The starting design is an antibody Fv modelled against the bleomycin resistance protein from Rhodobacterales, with loops from both its heavy and light chains gathered around one target helix. Every structure and binding outcome here is a computed prediction, and none comes from an experiment.

Target sequence: MAPISFLETAPIFRSYDEAKARDFYIDWLGFEVSFEHRFAPELPLYMGVQRAGFVLHLSEHHGDATPGSTAFVRMTGIEDFHDEILARPNRNNRPGLDRMPWGLQVEVTDPFGNRIRFCE

Starting design: VH: EVQLVESGGGLVKPGGSLRLSCAASGFTIDEARMHWVRQTPEKRLEWVATIHFEGGFIYFPDSVKGRFTISRDNAKNSLYLQMNSLRAEDTAVYYCARSQFVYIGGRVQFEIVWGQGTTVTVSS VL: DIVMTQTPLSLSVTPGQPASISCKSSQRLLDSSGRERLNWYLQKPGQSPQLLIYYASNRASGVPDRFSGSGSGTDFTLKISRVEAEDVGVYYCMQKYQRIYTFGGGTKVEIK

In silico complex, binder last:
Amino acid sequence: MAPISFLETAPIFRSYDEAKARDFYIDWLGFEVSFEHRFAPELPLYMGVQRAGFVLHLSEHHGDATPGSTAFVRMTGIEDFHDEILARPNRNNRPGLDRMPWGLQVEVTDPFGNRIRFCE
Amino acid sequence: EVQLVESGGGLVKPGGSLRLSCAASGFTIDEARMHWVRQTPEKRLEWVATIHFEGGFIYFPDSVKGRFTISRDNAKNSLYLQMNSLRAEDTAVYYCARSQFVYIGGRVQFEIVWGQGTTVTVSS
Amino acid sequence: DIVMTQTPLSLSVTPGQPASISCKSSQRLLDSSGRERLNWYLQKPGQSPQLLIYYASNRASGVPDRFSGSGSGTDFTLKISRVEAEDVGVYYCMQKYQRIYTFGGGTKVEIK
């Protein structure tokens, strides 16, 4: 019997629109697509995205996730990350850099109401 | 066109104080990350202060912490470095710098613009 | 503080020949966003420093493609594929992994 080992955690966020998801996660946040899957061209997309070890799944399937989920992500380099995403065009998102008791935080909200709290 | 012009350098005795100014043009100083960097007579470069445009976050190395203060005056579009309790090792050319990321051609690029420097000499 | 060690301290290079400068950090510079937090600067005689390379390998705007940066972890290299007269000056690496940035000691490049 092999020892229990947890290798990777991937939150699953609800997505309603592939183009909006790509604009937010790929074009703005700088994530890369790890994989994509549809059972047929007209059926819901399941897409994996990642950046530097932060892995996230975006599901158009109704039962996979509740809208408005939140993920908390520890990171390094948050001031430069904040500068980078503010430099990219995105008229709907201008997140602040806030000092919290547990570190500096940037919170982003995707087009579907999901949030990511980046913290250093 | 972005320009940074430092002033306020001079000769000062150890223990003295001096205030450096950096007049900015071509951008609004409260929207940029600003820095002071010094170059010693031995040509070593030392980063001595950073002020972040959002949240007022300010960073100093231990060598100057408690002695130097960085501030900005948005009405004059100027950055300042107040230097107190000066020591001989603070002798240097002091540069003002602006860093930012810009979006050009579908890519984020890093930029930094430097002033020409102002000389501070701490000598008895 | 992170210590940055540059070698060599100086180089004399025949025009048109390659040059290579090494920078070693006292700890790894890879951040959680996947970036190597290492910049290269050139200070030409009588001028302020100027950015050549950011995040270890990205050329700054207006920097000729004869300049390239590479490396990861603690070992980084700046290469000039064909040195020109205008490349004379002192080259500095700098880490921005910590909020308190530190420079290497510099490498003087001259034409022989």

Numbering runs sequentially along each chain, and residues labelled heavy or light belong to the binder. The target helix presents the acidic Glu79, Asp80, Asp83 and Glu84, with Arg51, Arg88 and Arg94 nearby. Each candidate is compared with the parent sequence, the best design so far.

Problem: What do heavy Tyr103→Thr, light Ser33→Thr and light Lys96→His do to predicted affinity? The tyrosine rests on target Arg88 and Pro89, the serine's backbone hydrogen-bonds to target Arg51, and the lysine forms a salt bridge with target Asp80.

Solution: They lower it sharply, and no reliable pose emerges. Lost packing and a lost charge pair are both plausible causes, but the mutations cannot be separated.

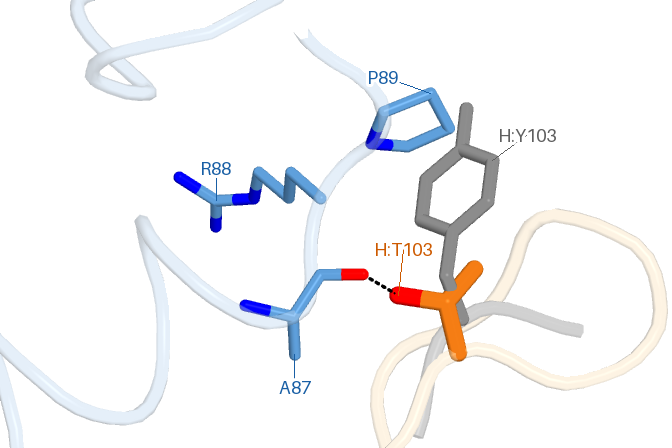
Heavy Tyr103→Thr is shown with the old side chain gray, the new one orange, and target Ala87, Arg88 and Pro89 blue. Each close-up shows one of several predicted models, with close polar atoms joined by dashes; the text follows the consensus of the predictions, so the two can differ.

Problem: Would light Ser32→Tyr with light Tyr55→Ile be preferred over the parent sequence? The serine touches target Met75 and hydrogen-bonds to Thr76, while light Tyr55 hydrogen-bonds to target Asp80.

Solution: No, the parent sequence is predicted to bind far better. The candidate cannot be placed with confidence. Tyrosine may crowd the serine's site, and isoleucine has no hydroxyl to offer.

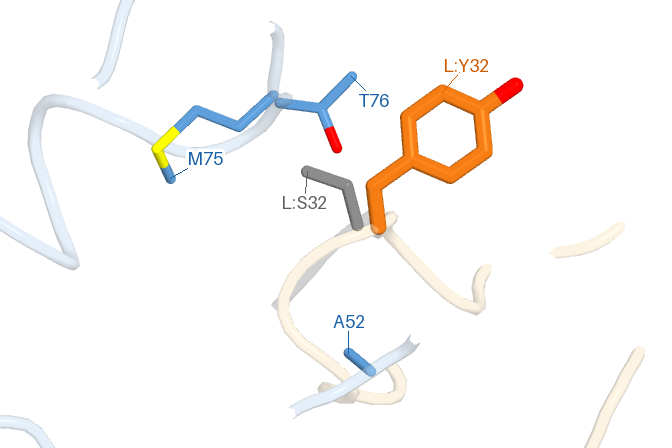
Light Ser32→Tyr appears beside target Ala52, Met75 and Thr76.

Problem: Can you tell whether light Asp31→Glu and light Ser33→Met improve computed affinity? The aspartate touches target Thr76, and the serine's backbone bonds to target Arg51.

Solution: No, predicted affinity holds steady, and the parent sequence stays. Glutamate keeps the Thr76 contact, while methionine lies against target Arg51, Met75, Phe81 and Phe118. The contacts don't explain why this extra packing brings no gain.

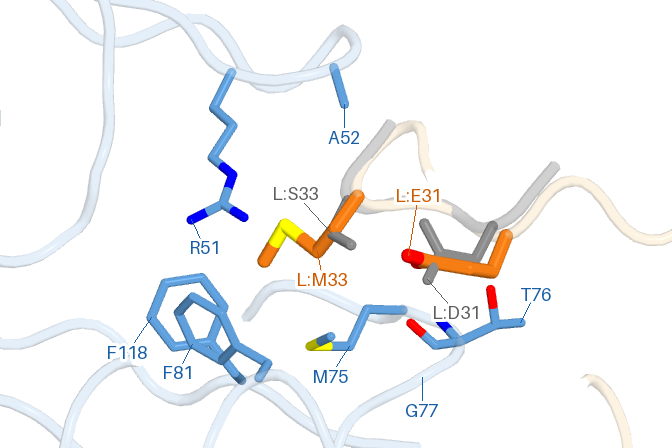
Light Ser33→Met and Asp31→Glu appear with target Arg51, Met75, Thr76, Phe81 and Phe118.

Problem: Is light Ser33→Arg with light Tyr55→Phe expected to be affinity-enhancing, reducing or neutral? The old residues hydrogen-bond to target Arg51 and Asp80, respectively.

Solution: Affinity-reducing, by prediction, with no dependable pose. The new arginine may repel target Arg51, and phenylalanine lacks the bonding hydroxyl.

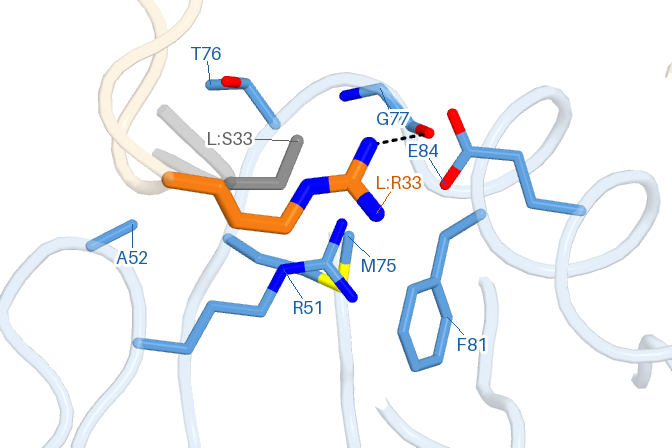
Light Ser33→Arg is drawn with target Arg51, Met75, Phe81 and Glu84.

Problem: Is the antibody expected to bind better with heavy Phe101→Leu? The ring lies across target Asp80, Asp83 and Glu84.

Solution: No, predicted binding is far worse, and the pose is uncertain. Leucine may fit this stretch of helix poorly, though that need not mean a ring is required.

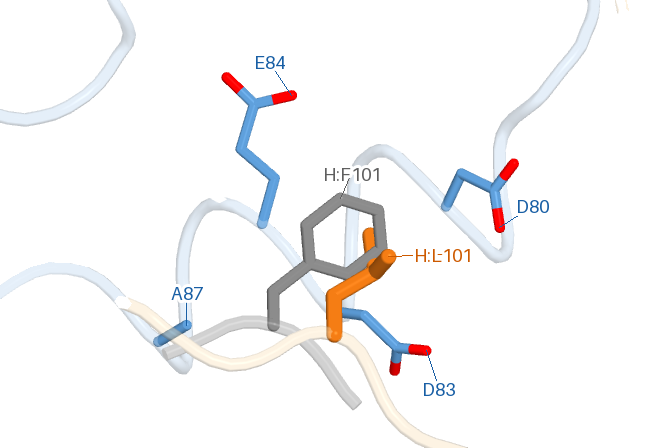
Heavy Phe101→Leu is shown by target Asp80, Asp83, Glu84 and Ala87.

Problem: How would modelled binding shift with heavy Phe53→Arg? The phenylalanine leans on target His82.

Solution: It is predicted to strengthen, and this candidate becomes the parent sequence. Arginine forms a salt bridge with target Asp83, heavy Glu31 pairs with target Arg94, and heavy Tyr59 settles against target Glu79. Matching the acidic helix probably outweighs having the new positive charge near target Arg94.

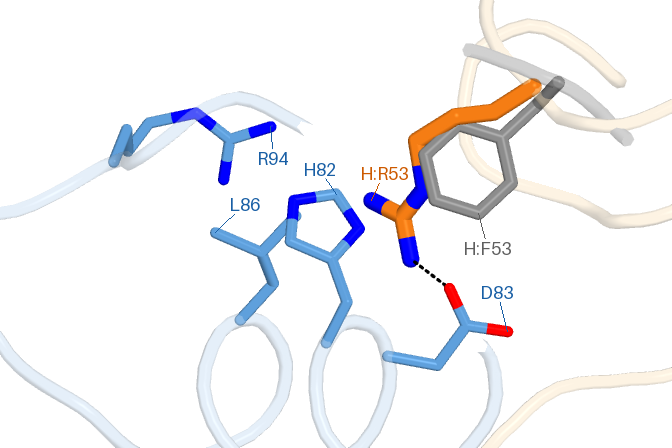
Heavy Phe53→Arg appears among target His82, Asp83, Leu86 and Arg94.

Problem: What do heavy Phe57→Trp and heavy Phe101→Lys do to computed affinity? The first ring covers target Leu97, Asp98, Arg99 and Leu104, and the second covers target Asp80, Asp83 and Glu84.

Solution: They lower predicted affinity greatly, leaving no trustworthy pose. Tryptophan may be too bulky, or lysine may be a poor substitute for hydrophobic packing, even beside acids.

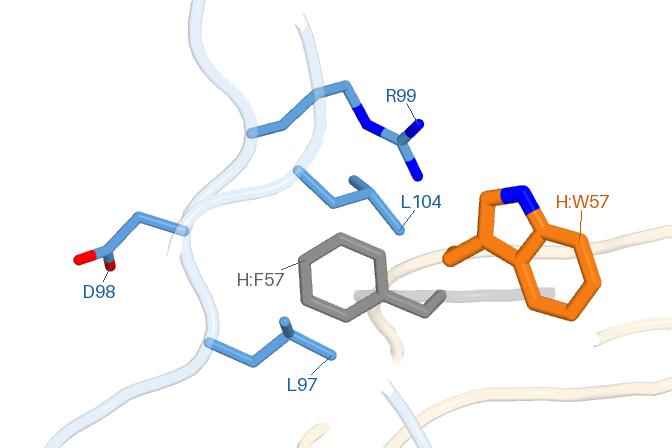
Heavy Phe57→Trp is overlaid on the earlier pose, with target Leu97, Asp98, Arg99 and Leu104.

Problem: Would heavy Tyr59→Lys, light Ser32→Thr and light Arg35→Tyr be preferred over the parent sequence? The original tyrosine bonds to target Glu79, the serine contacts target Met75 and Thr76, and the arginine pairs with target Glu84.

Solution: No, the parent sequence is expected to bind better. Lysine finds no lasting contact, threonine keeps most of serine's, and the new tyrosine hydrogen-bonds to target Arg51. Releasing two of the helix's acids probably contributes to the drop.

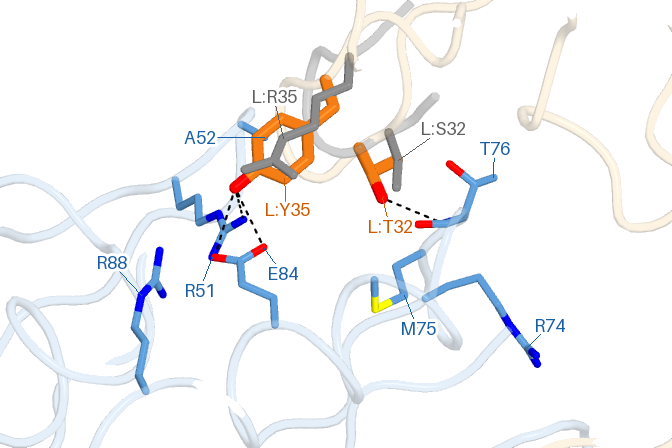
Light Ser32→Thr and Arg35→Tyr appear with target Arg51, Met75, Thr76 and Glu84.

Problem: Can you say whether heavy Arg33→Asp and heavy Arg53→Tyr improve predicted affinity? Both arginines pair with target Asp83, and the first also holds target Asp80 and the backbone of Glu79.

Solution: No, computed affinity drops steeply, and the model offers no convincing pose. Removing two positive charges and adding a negative one likely sets the binder against the acidic helix.

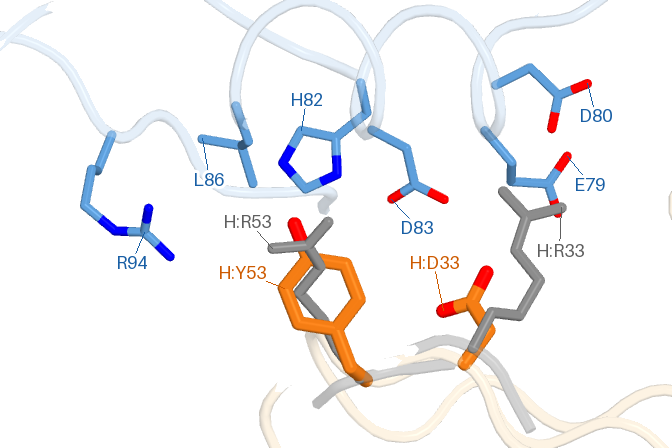
Heavy Arg53→Tyr and Arg33→Asp are overlaid on the earlier pose, near target Glu79, Asp80, Asp83 and Arg94.

Problem: Are light Ser32→Gly, Ser33→Asp and Lys96→Arg together predicted to be affinity-enhancing, reducing or neutral? The first serine contacts target Met75 and Thr76, the second now only grazes target Ala52, and the lysine pairs with target Asp80.

Solution: Affinity-enhancing in the model, so all three join the parent sequence. Aspartate forms a salt bridge with target Arg51 despite nearby Glu84, and arginine keeps the pairing with target Asp80. Glycine just brushes target Ala52, and light Tyr55 loses its hydrogen bond. The new bridge may outweigh the lost contacts, but this candidate cannot apportion credit.

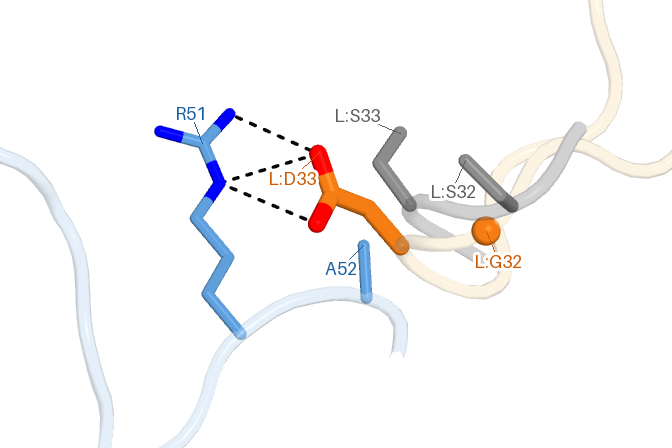
Light Ser32→Gly and Ser33→Asp appear by target Arg51 and Ala52, with the old binder overlaid on the new pose.

Problem: Is the antibody expected to bind better with light Arg35→Leu? The arginine pairs with target Glu84 and sits near the like charge of target Arg51.

Solution: No, it is predicted to bind worse. Leucine makes no stable contact, and the bridges from light Asp33 to target Arg51 and heavy Glu31 to target Arg94 disappear. The arginine seems to support a network of alternating charges.

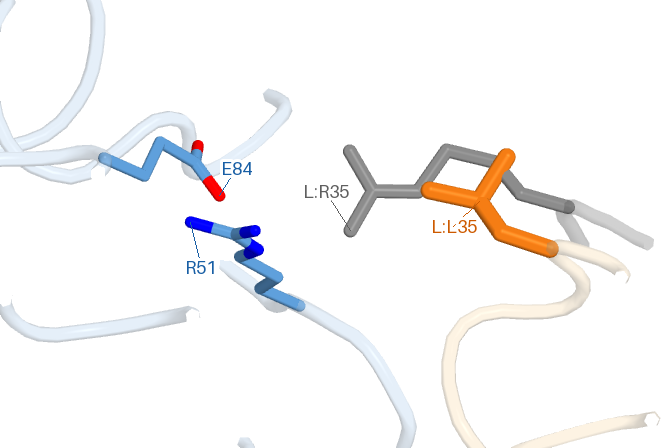
Light Arg35→Leu is shown with target Arg51 and Glu84.

Problem: How would predicted binding shift with heavy Arg33→Phe? This arginine bridges target Asp80 and Asp83 and hydrogen-bonds to the backbone of Glu79.

Solution: It is expected to weaken. The ring rests against target Glu79 and Asp83, but packing apparently cannot replace charge pairing here.

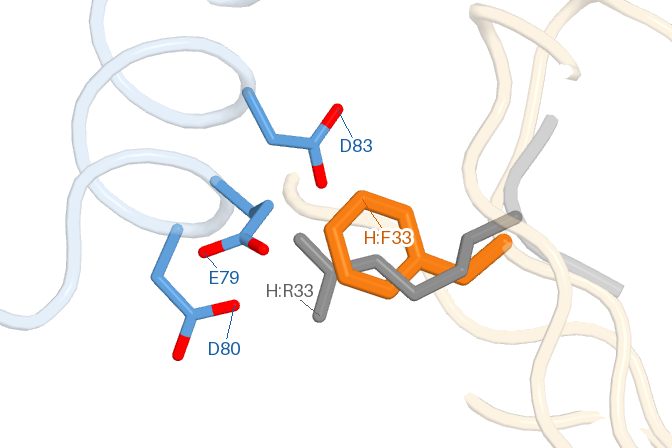
Heavy Arg33→Phe appears beside target Glu79, Asp80 and Asp83.

Problem: What do heavy His52→Tyr and heavy Phe101→Ile do to computed affinity? The histidine touches target Glu79, and the phenylalanine spans target Asp80, Asp83 and Glu84.

Solution: They raise predicted affinity, and both enter the parent sequence. Tyrosine hydrogen-bonds to target His82, Asp83 and the Glu79 backbone, and its packing extends to target Leu97. Isoleucine still touches target Asp83 and Glu84, while heavy Tyr103 gains target Ala87. The new hydrogen bonds are a plausible explanation, although neither mutation is tested alone.

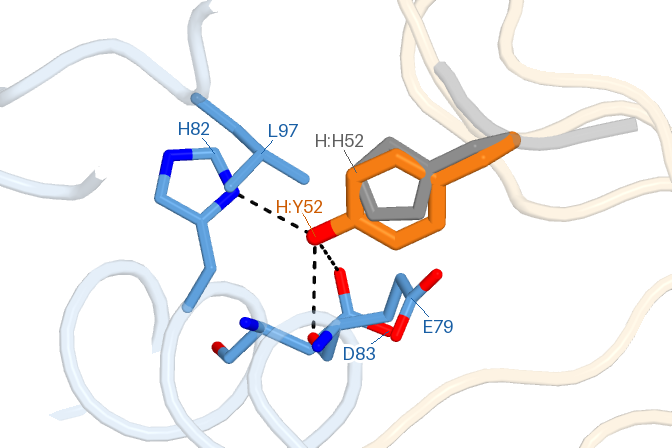
Heavy His52→Tyr is drawn with target Glu79, His82, Asp83 and Leu97.

Problem: Would light Asp33→Gly be preferred over the parent sequence? The aspartate pairs with target Arg51 while lying near target Glu84.

Solution: No, the parent sequence is predicted to bind better. Glycine only skims target Ala52, and heavy Arg33 loses its bond to the target backbone. The bridge to Arg51 appears worth any repulsion from Glu84.

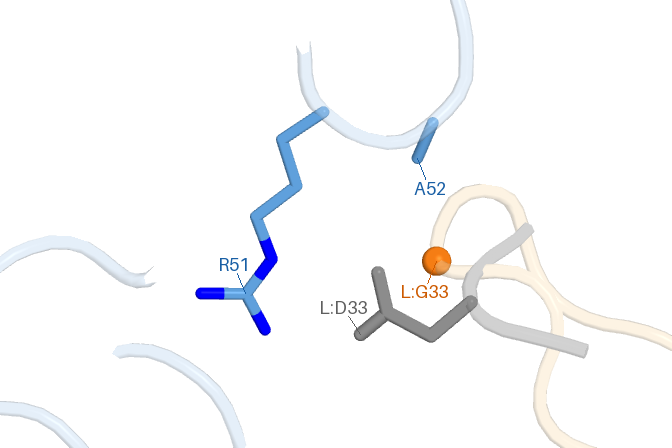
Light Asp33→Gly appears next to target Arg51 and Ala52.

Problem: Can you tell whether heavy Phe57→Ser and heavy Ile101→Leu improve modelled affinity? The ring covers target Leu97, Asp98, Arg99 and Leu104, and the isoleucine touches target Asp83 and Glu84.

Solution: No, predicted affinity drops. Serine hydrogen-bonds to target Glu79 and Arg99, and leucine keeps isoleucine's partners. The new bonds may not repay the lost ring, though leucine is also suspect given its earlier showing.

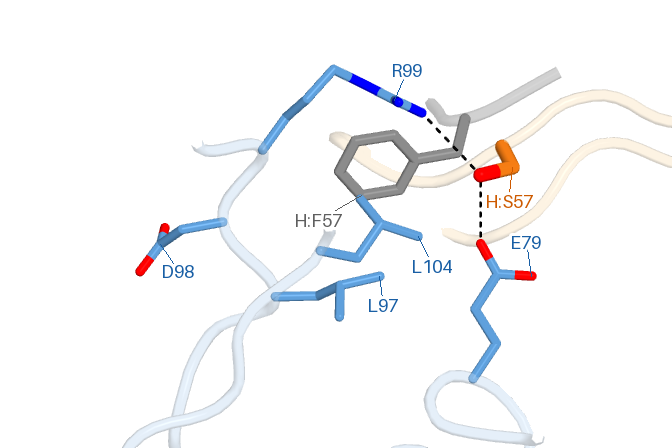
Heavy Phe57→Ser is shown with target Glu79, Leu97, Arg99 and Leu104.

Problem: Is heavy Arg53→Leu with heavy Val108→Tyr predicted to be affinity-enhancing, reducing or neutral? The arginine pairs with target Asp83 and touches Leu86, while the valine meets target Glu84.

Solution: Affinity-reducing, as modelled. Tyrosine reaches target Glu84 and Arg88, but leucine hardly meets target Asp83 and Leu86. The missing salt bridge is a likely cost, consistent with arginine's earlier gain.

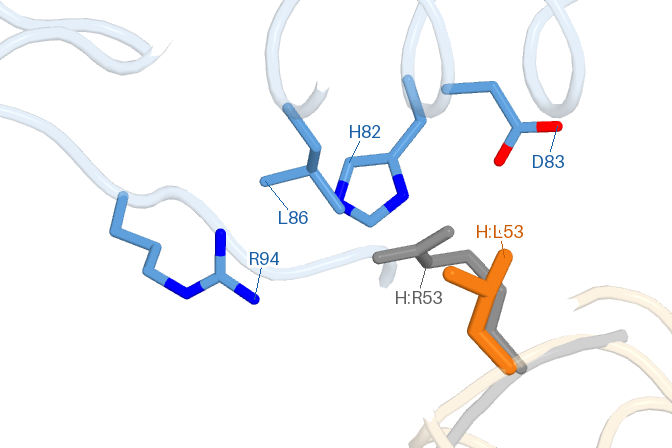
Heavy Arg53→Leu appears among target His82, Asp83, Leu86 and Arg94.

Problem: Is the antibody expected to bind better with heavy Phe57→Ser, Ile101→Leu and Arg107→Thr? The ring covers the patch around target Leu97, the isoleucine touches target Asp83 and Glu84, and the arginine has no consistent target partner.

Solution: No, predicted binding is worse. Serine bonds to target Glu79, leucine keeps isoleucine's contacts, and threonine stays unengaged. The loss probably comes from the first two mutations, which also fall short without the third.

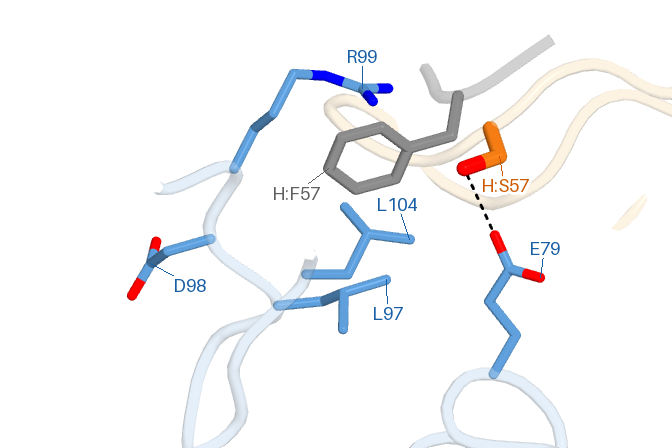
Heavy Phe57→Ser is drawn beside target Glu79, Leu97, Asp98, Arg99 and Leu104.

The best design carries heavy His52→Tyr, Phe53→Arg and Phe101→Ile, plus light Ser32→Gly, Ser33→Asp and Lys96→Arg. It is predicted to bind far better than the starting design, with a confidently modelled interface.

Final design: VH: EVQLVESGGGLVKPGGSLRLSCAASGFTIDEARMHWVRQTPEKRLEWVATIYREGGFIYFPDSVKGRFTISRDNAKNSLYLQMNSLRAEDTAVYYCARSQIVYIGGRVQFEIVWGQGTTVTVSS VL: DIVMTQTPLSLSVTPGQPASISCKSSQRLLDGDGRERLNWYLQKPGQSPQLLIYYASNRASGVPDRFSGSGSGTDFTLKISRVEAEDVGVYYCMQRYQRIYTFGGGTKVEIK

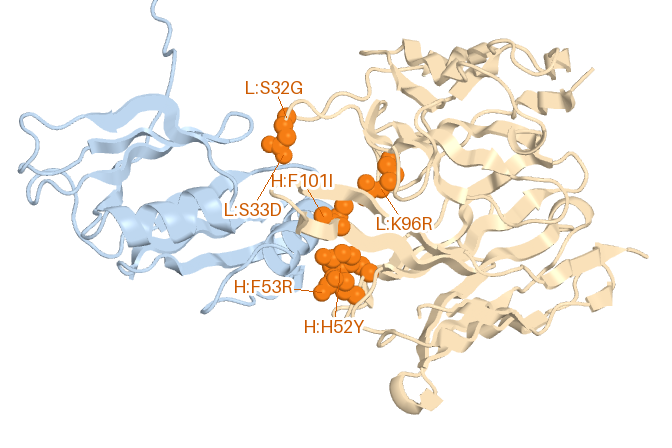
The whole final complex shows the target in pale blue, the binder in pale orange, and side chains that differ from the start as orange spheres.

The predictions favor a binder that surrounds this target's acidic helix with positive charge. Heavy Arg33 and Arg53 and light Arg35 have support from single mutations, while light Arg37, Arg96 and Arg99 add salt bridges in the model. Target Arg51 calls for the opposite charge, supplied by light Asp33.

Around those charges, the favored design has hydrogen-bonding tyrosines at heavy 52 and 59, phenylalanine at heavy 57 over the target's Leu97 patch, and tyrosine at heavy 103 by target Arg88 and Pro89. Heavy 101 seems sensitive to shape: phenylalanine and isoleucine both appear in parent sequences, whereas every candidate with leucine or lysine there falls behind. The predictions argue against facing the helix's aspartates with an acid, trading salt bridges for hydrophobic contact, or removing a paired charge just because a like charge sits nearby.